Engineer: How does a small protein hold a surface where exposed aromatic and aliphatic side chains sit among charges of both signs? It has to cover the greasy parts without stranding a charge. Our target is a nucleotidyltransferase from Leptospira, and the design is an 89-residue minibinder.

Target sequence: MDLDLENLKEQIVALVHPRKIILFGSRANGTANDQSDYDILILMQNGTNKRAIAQFLYQNIENVDKPYDFIVATEETIEKYSNFPHLVYFHALKDGIELYAS

Starting binder: SLVEELLQAKTFKTLEKVFEKLLAEAMAEVRKAVDIKDPDSLKDSARFFLFTKFGLKVDVYVFFVHMMMQKGLSDEEKEEKYAKFLASQ

A model of the two together, with the target as the first chain:
Amino acid sequence: MDLDLENLKEQIVALVHPRKIILFGSRANGTANDQSDYDILILMQNGTNKRAIAQFLYQNIENVDKPYDFIVATEETIEKYSNFPHLVYFHALKDGIELYAS
Amino acid sequence: SLVEELLQAKTFKTLEKVFEKLLAEAMAEVRKAVDIKDPDSLKDSARFFLFTKFGLKVDVYVFFVHMMMQKGLSDEEKEEKYAKFLASQ
Repeated sequence: MDLDLENLKEQIVALVHPRKIILFGSRANGTANDQSDYDILILMQNGTNKRAIAQFLYQNIENVDKPYDFIVATEETIEKYSNFPHLVYFHALKDGIELYAS
Repeated sequence: SLVEELLQAKTFKTLEKVFEKLLAEAMAEVRKAVDIKDPDSLKDSARFFLFTKFGLKVDVYVFFVHMMMQKGLSDEEKEEKYAKFLASQ
């Protein structure tokens, strides 16, 4: 895990205490280049306001030089949508790399 | 095309309008495959596939997403940040 990704993961854990953090997209499947972002799925408990968590993370994460993008999901989100190949959750769970589990 | 309009946007207000149209098109594509009731899940999937399906440059996509998630920025602050972004291109 590179230093920017480790720093990003540690900040996410400290800020929102997620159940899981999953890296997905090109940096997880080996097709990344220098312009690739970190695509991060953040799994929170049911009842979480997903948009508020995303806004809080974007506003409070510091000192990450590479571009990043967050998708916040709950257990209910995953139960409903993880098996649809046209949805981001399918790709994140099938090909992603787990960075953290609580 | 809407992607060309996005790349030619001179103000953040224009960028936002064009991005909203692109997002609506991406949401329509997602709905062809899955009838999603949760608006957040629909937008998240559409936003992710907007980059991959409609060919947006990573820098433009990430800039807009980060701006969309900010709180407390005035319209003037948003325009200033966008002008600096354009100058860095």

Analyst: Every structure and outcome here is a computational prediction, with nothing measured in a lab. Each round is compared with the template, meaning the best design so far.

Engineer: The first mutation is Asp59→Ala, in binder helix 4. The aspartate has no lasting contact with the target.

Analyst: It is expected to help greatly, and becomes the template. Ala59 just grazes target Asp37, and the binder shifts, bringing its Asp40 against target Arg51 and its Phe51 against target Gly25 and Ser26. Removing a negative charge near Asp37 probably relieves repulsion.

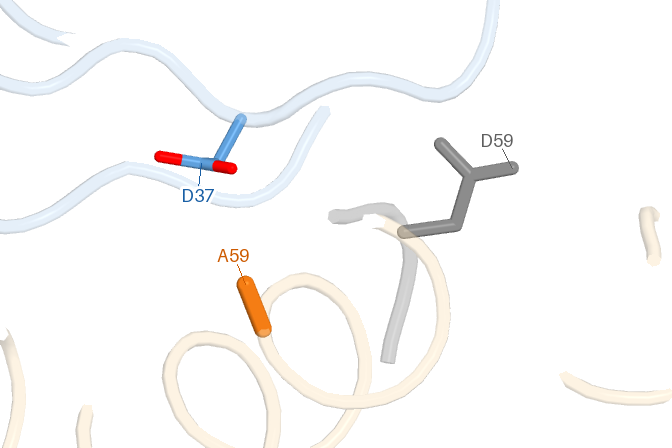
Asp59→Ala near target Asp37, with the old binder laid onto the new pose, the old side chain gray, the new one orange and target residues blue. Throughout, dashed lines are the polar contacts of just the one model drawn; the description keeps to bonds found in a majority of the models.

Engineer: What about Ile36→Gln? This loop isoleucine rests on target Tyr81 and Leu87.

Analyst: That is expected to hurt badly, so Ile36 stays. The variant has no reliable placement on the target. A polar amide is presumably a poor cover for that hydrophobic patch.

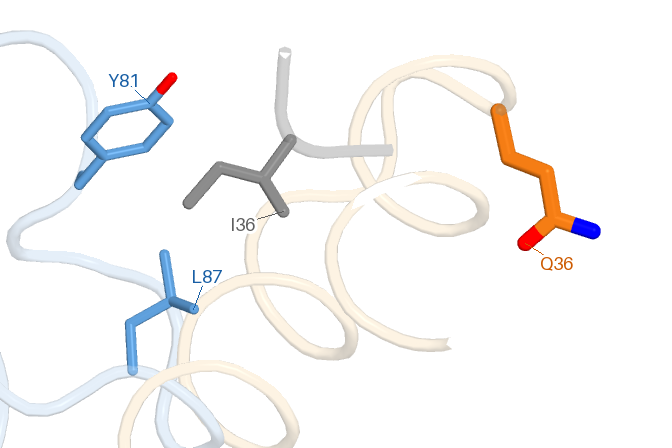
Ile36→Gln laid onto the earlier design's pose, beside target Tyr81 and Leu87.

Engineer: And His66→Leu, where the helix 4 histidine lies against target Tyr58?

Analyst: It is expected to hurt severely and is dropped. Leucine only brushes target Tyr58 and Asp69, and binder Asp40 and Phe51 lose their recent contacts, though others form. A flat ring may fit the tyrosine better than a branched chain does.

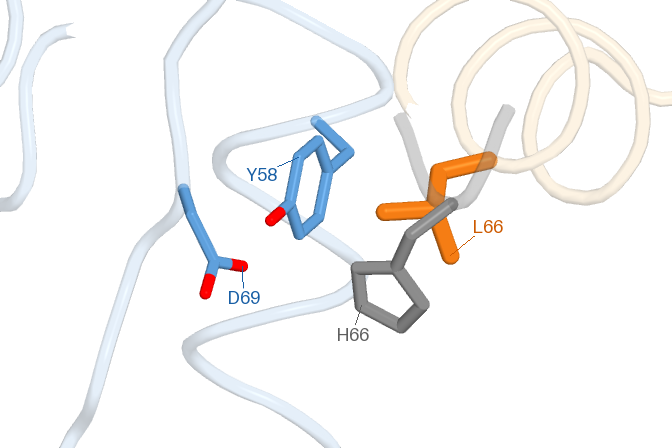
His66→Leu with target Tyr58 and Asp69.

Engineer: Binder Gln70, in the same helix, also touches target Tyr58. What does Gln70→Asn do?

Analyst: Little change is expected, and the template stands. Asparagine still reaches that tyrosine, as binder Lys71 now does, so the shorter amide seems sufficient.

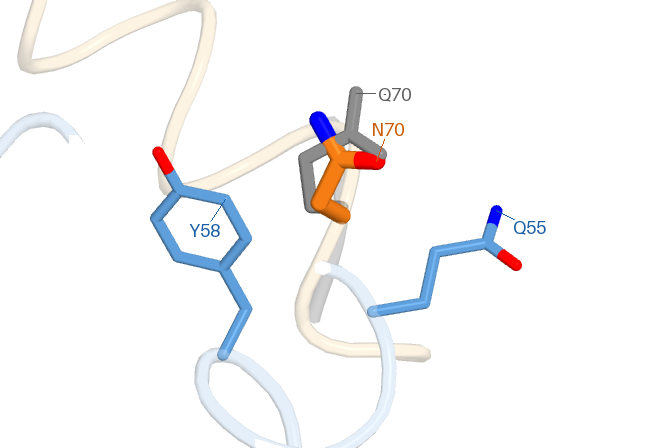
Gln70→Asn with target Gln55 and Tyr58.

Engineer: Asp38→His replaces a loop aspartate that forms a salt bridge with target Lys50. How does it fare?

Analyst: This mutation is expected to hurt greatly, and we keep Asp38. No trustworthy pose emerges. Histidine is mostly neutral, so it probably leaves the target lysine without a countercharge.

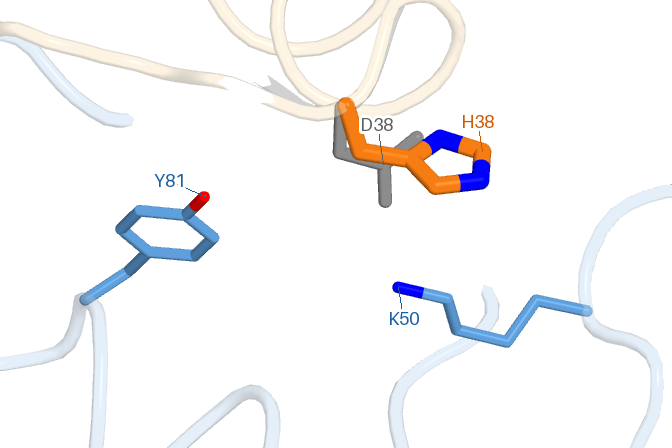
Asp38→His laid onto the earlier design's pose, near target Lys50 and Tyr81.

Engineer: Take Ser41→Glu/Ser45→Asn, in helix 3. Ser41 hydrogen-bonds to target Tyr89, while Ser45 touches target Leu87 and bonds to the backbone of target Val88.

Analyst: Together they are expected to help, and both enter the template. Glu41 takes over the salt bridge to target Lys50 from binder Asp38 and hydrogen-bonds to target Tyr81. Asn45 keeps the serine's contacts and picks up the bond to target Tyr89. Longer side chains may link these polar groups better, but neither mutation can be credited alone.

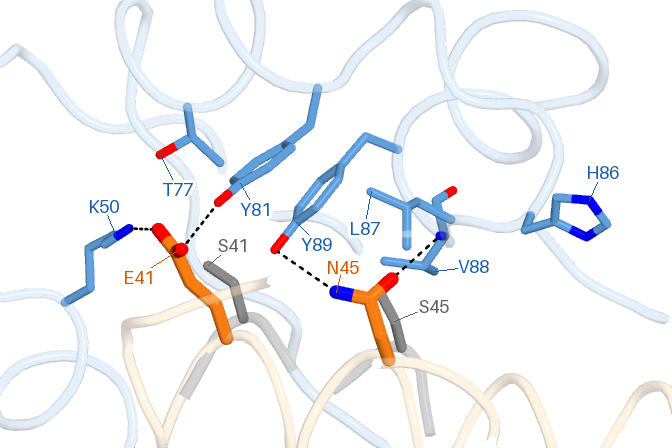
Ser41→Glu/Ser45→Asn among target Lys50, Tyr81, Leu87, Val88 and Tyr89.

Engineer: What of Tyr61→His? In the template, this helix 4 tyrosine has no regular partner on the target.

Analyst: It looks neutral and is not adopted. Histidine finds no partner either, which may be why, although binder His66 gains a hydrogen bond to target Tyr58.

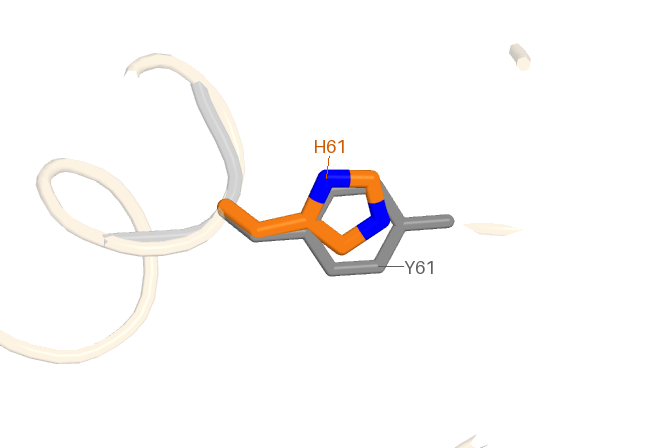
Tyr61→His, with no target residue close enough to draw.

Engineer: Further along that helix, Phe64 sits against target Pro67. Suppose we make Phe64→Gln.

Analyst: That is expected to hurt a great deal, so Phe64 remains. Glutamine contacts target Tyr68 and bonds to its backbone, while the pose moves and binder Glu41 loses its bond to target Tyr81. Aromatic rings pack well on proline, and the new hydrogen bond apparently cannot replace that fit.

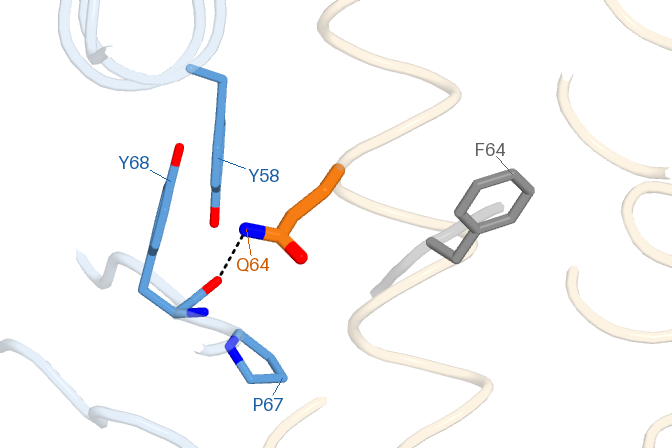
Phe64→Gln near target Tyr58, Pro67 and Tyr68, with the old binder laid onto the new pose.

Engineer: How about Phe48→Tyr/Val60→Tyr? Phe48, in helix 3, nestles among target Phe24, Leu87, Val88 and His91. Val60, in helix 4, touches target Ser36.

Analyst: The pair is expected to make little difference, leaving the template as it is. Tyr48 loses target Leu87, while Tyr60 spreads over target Gln35, Ser36, Asp37 and Pro67. Both could be harmless, or their effects could cancel.

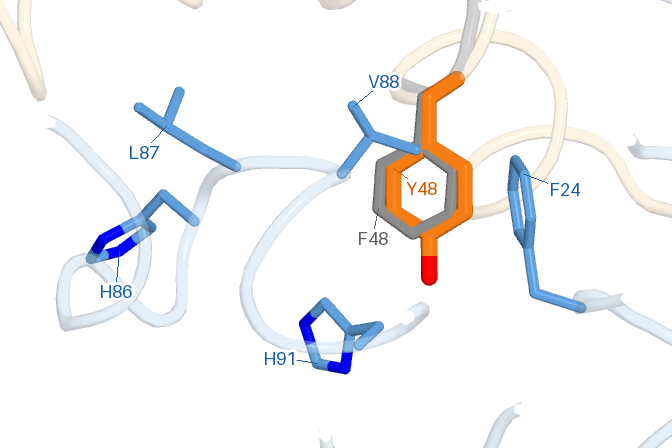
Phe48→Tyr with target Phe24, His86, Leu87, Val88 and His91.

Engineer: And Phe51→Lys, in helix 3, where the ring meets target Gly25?

Analyst: No real change is expected, so Phe51 stays. Lysine forms salt bridges with target Asp37 and Asp39, but the cost of stripping water from those charges may offset their attraction.

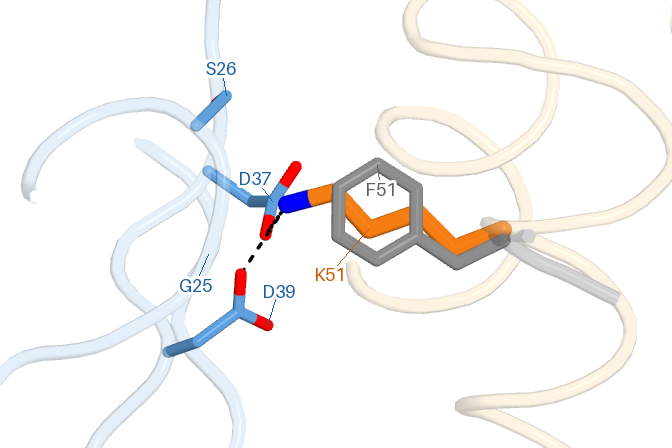
Phe51→Lys with target Gly25, Ser26, Asp37 and Asp39.

Engineer: Lys17→Arg/Phe51→Lys replaces that ring again and also changes a helix 2 lysine with no stable target contact.

Analyst: This also comes out about level and is set aside. Lys51 makes the same bridges and Arg17 does not engage the target, so the arginine seems to add nothing.

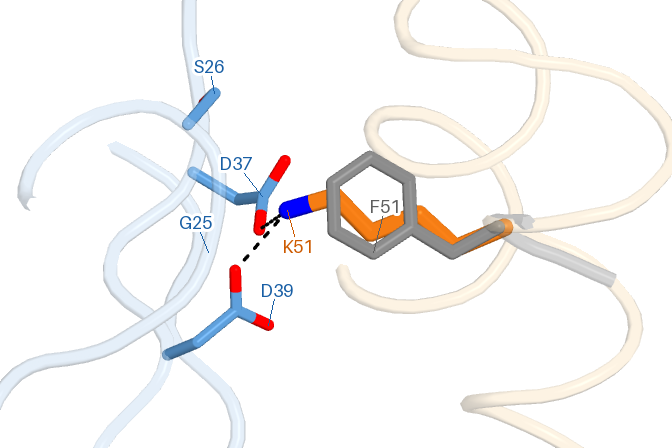
Phe51→Lys in the double mutant, with target Gly25, Ser26, Asp37 and Asp39.

Engineer: What happens with Lys71→Phe? This helix 4 lysine hydrogen-bonds to target Tyr68 and to the target backbone at Tyr58 and Ile61.

Analyst: It is expected to hurt, and the lysine is retained. Phenylalanine leans on target Tyr58 but has no side-chain donor for those hydrogen bonds, which likely explains the loss.

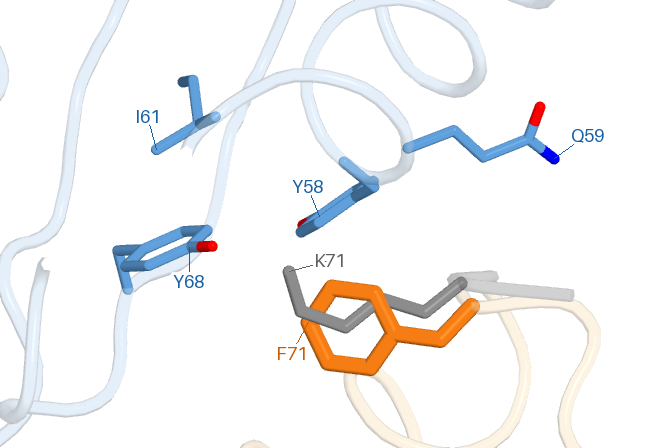
Lys71→Phe with target Tyr58, Gln59, Ile61 and Tyr68.

Engineer: Back to binder Val60, which touches target Ser36. What about Val60→Ser?

Analyst: It is expected neither to help nor to hurt, so we keep valine. Serine hydrogen-bonds to target Asp37, perhaps an even trade for bonds to water.

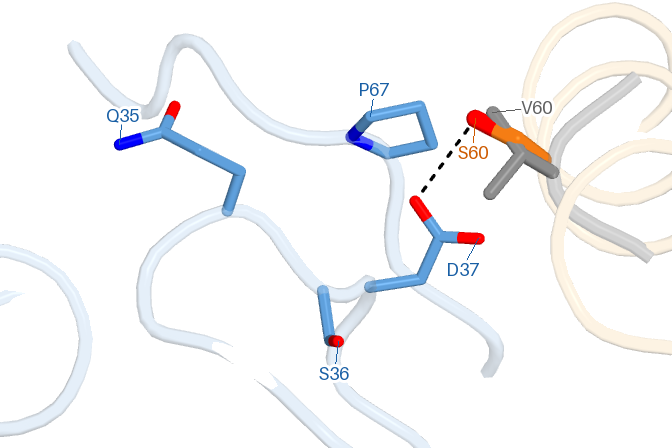
Val60→Ser with target Gln35, Ser36, Asp37 and Pro67.

Engineer: Consider His66→Asn/Gln89→Arg. His66 lies on target Tyr58, and Gln89, at the binder's tail, hydrogen-bonds to target Gln35.

Analyst: The combination is expected to hurt badly and is discarded. Asn66 still touches target Tyr58 and bonds to the backbone of target Tyr68, but Arg89 has no partner and the binder shifts. Losing the histidine ring may matter, though either mutation could be responsible.

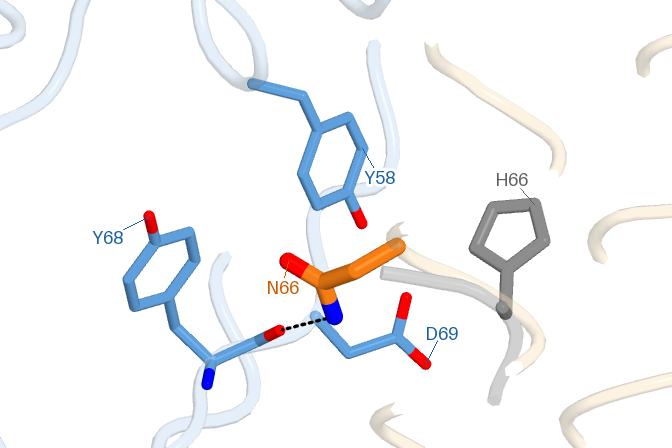
His66→Asn with target Tyr58, Tyr68 and Asp69.

Engineer: And His66→Ile alone, at that same contact with target Tyr58?

Analyst: Isoleucine is expected to hurt, so His66 stays. The tyrosine contact survives, but others rearrange, and binder Glu41 loses its bond to target Tyr81. Taken with leucine, this suggests that aliphatic bulk cannot stand in for a flat, polar ring.

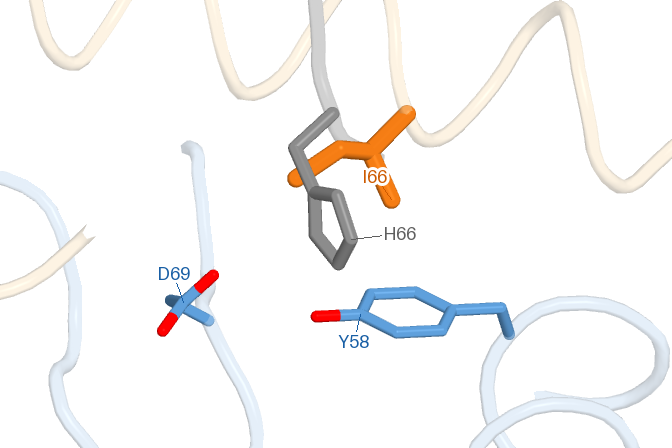
His66→Ile with target Tyr58 and Asp69.

Engineer: What does Phe63→Ser do? This helix 4 phenylalanine presses against target Asp37 and Asp69.

Analyst: It is expected to help, and joins the template. Ser63 hydrogen-bonds to target Asp37, while binder Phe51 settles against target Asp39 and Asp69. A small hydroxyl probably suits this acidic spot better than a greasy ring, though the repacking may contribute.

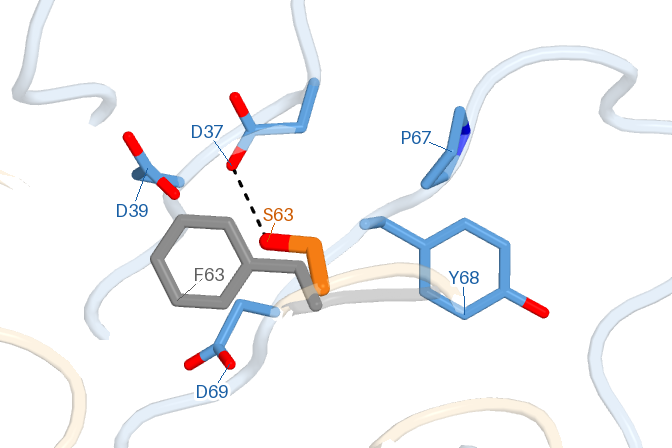
Phe63→Ser with target Asp37, Asp39, Pro67, Tyr68 and Asp69.

Engineer: Now Phe48→Leu/Ser63→Tyr. Phe48 contacts target Phe24, Leu87, Val88 and His91, and Ser63 has its bond to target Asp37.

Analyst: These are expected to hurt severely, and neither is kept. Leu48 reaches only target Val88. Tyr63 lies against target Asp37, Asp39 and Asp69, hydrogen-bonding to Asp39. An underfilled pocket, renewed bulk among the acids, or both could be the cause.

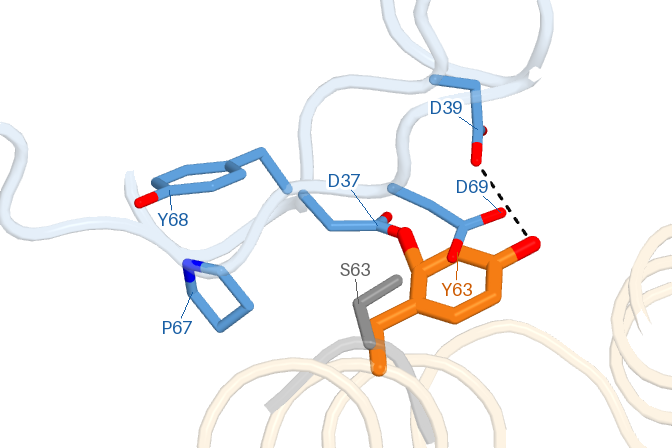
Ser63→Tyr with target Asp37, Asp39, Pro67, Tyr68 and Asp69.

Engineer: How does Val60→Glu fare, replacing the valine next to target Ser36?

Analyst: The expected effect is negligible, and the template holds. Glutamate touches target Gln35 instead. Since serine is also tolerated, this position seems permissive.

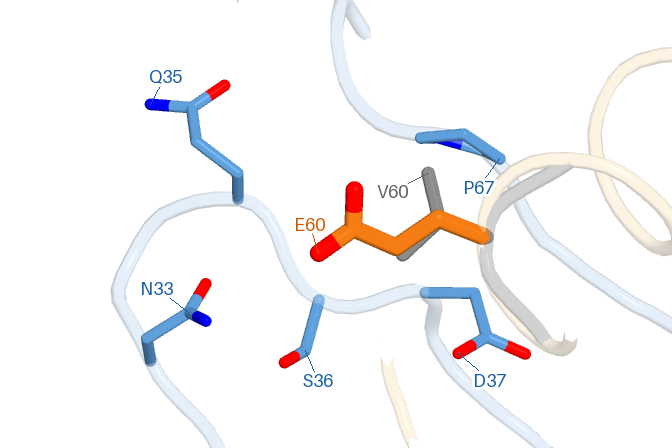
Val60→Glu with target Asn33, Gln35, Ser36, Asp37 and Pro67.

Engineer: Which design is best overall?

Analyst: The one carrying Ser41→Glu/Ser45→Asn/Asp59→Ala/Phe63→Ser. Together these are expected to help greatly relative to the start, and the interface is predicted with confidence.

Its sequence: SLVEELLQAKTFKTLEKVFEKLLAEAMAEVRKAVDIKDPDELKDNARFFLFTKFGLKVAVYVSFVHMMMQKGLSDEEKEEKYAKFLASQ

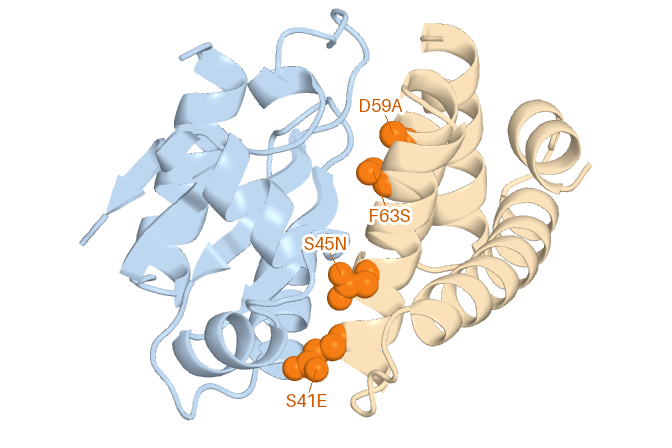
The whole final complex, with the target pale blue, the binder pale orange and side chains that differ from the start as orange spheres.

Engineer: So what does this target want from a binder?

Analyst: The predictions favor hydrophobic cover from binder Ile36 on target Tyr81 and Leu87, and from binder Phe64 on target Pro67. An aromatic ring at binder position 48, beside target Phe24 and Val88, also looks useful, though that position never changes alone.

They favor an acidic partner for target Lys50, supplied in the best design by binder Glu41, which also bridges to target Lys80. Its companion, binder Asn45, bonds to target Val88 and Tyr89. Around target Tyr58, they prefer the binder's His66 ring and the hydrogen bonds of its Lys71. Near target Asp37, small uncharged residues do best at binder positions 59 and 63, while positions 51, 60, 61 and 70 show some freedom.

They argue against amides at binder positions 36 and 64, aliphatic chains at 66, an acid at 59, and phenylalanine at 63 or 71. An added hydrogen bond or salt bridge does not by itself mean tighter predicted binding.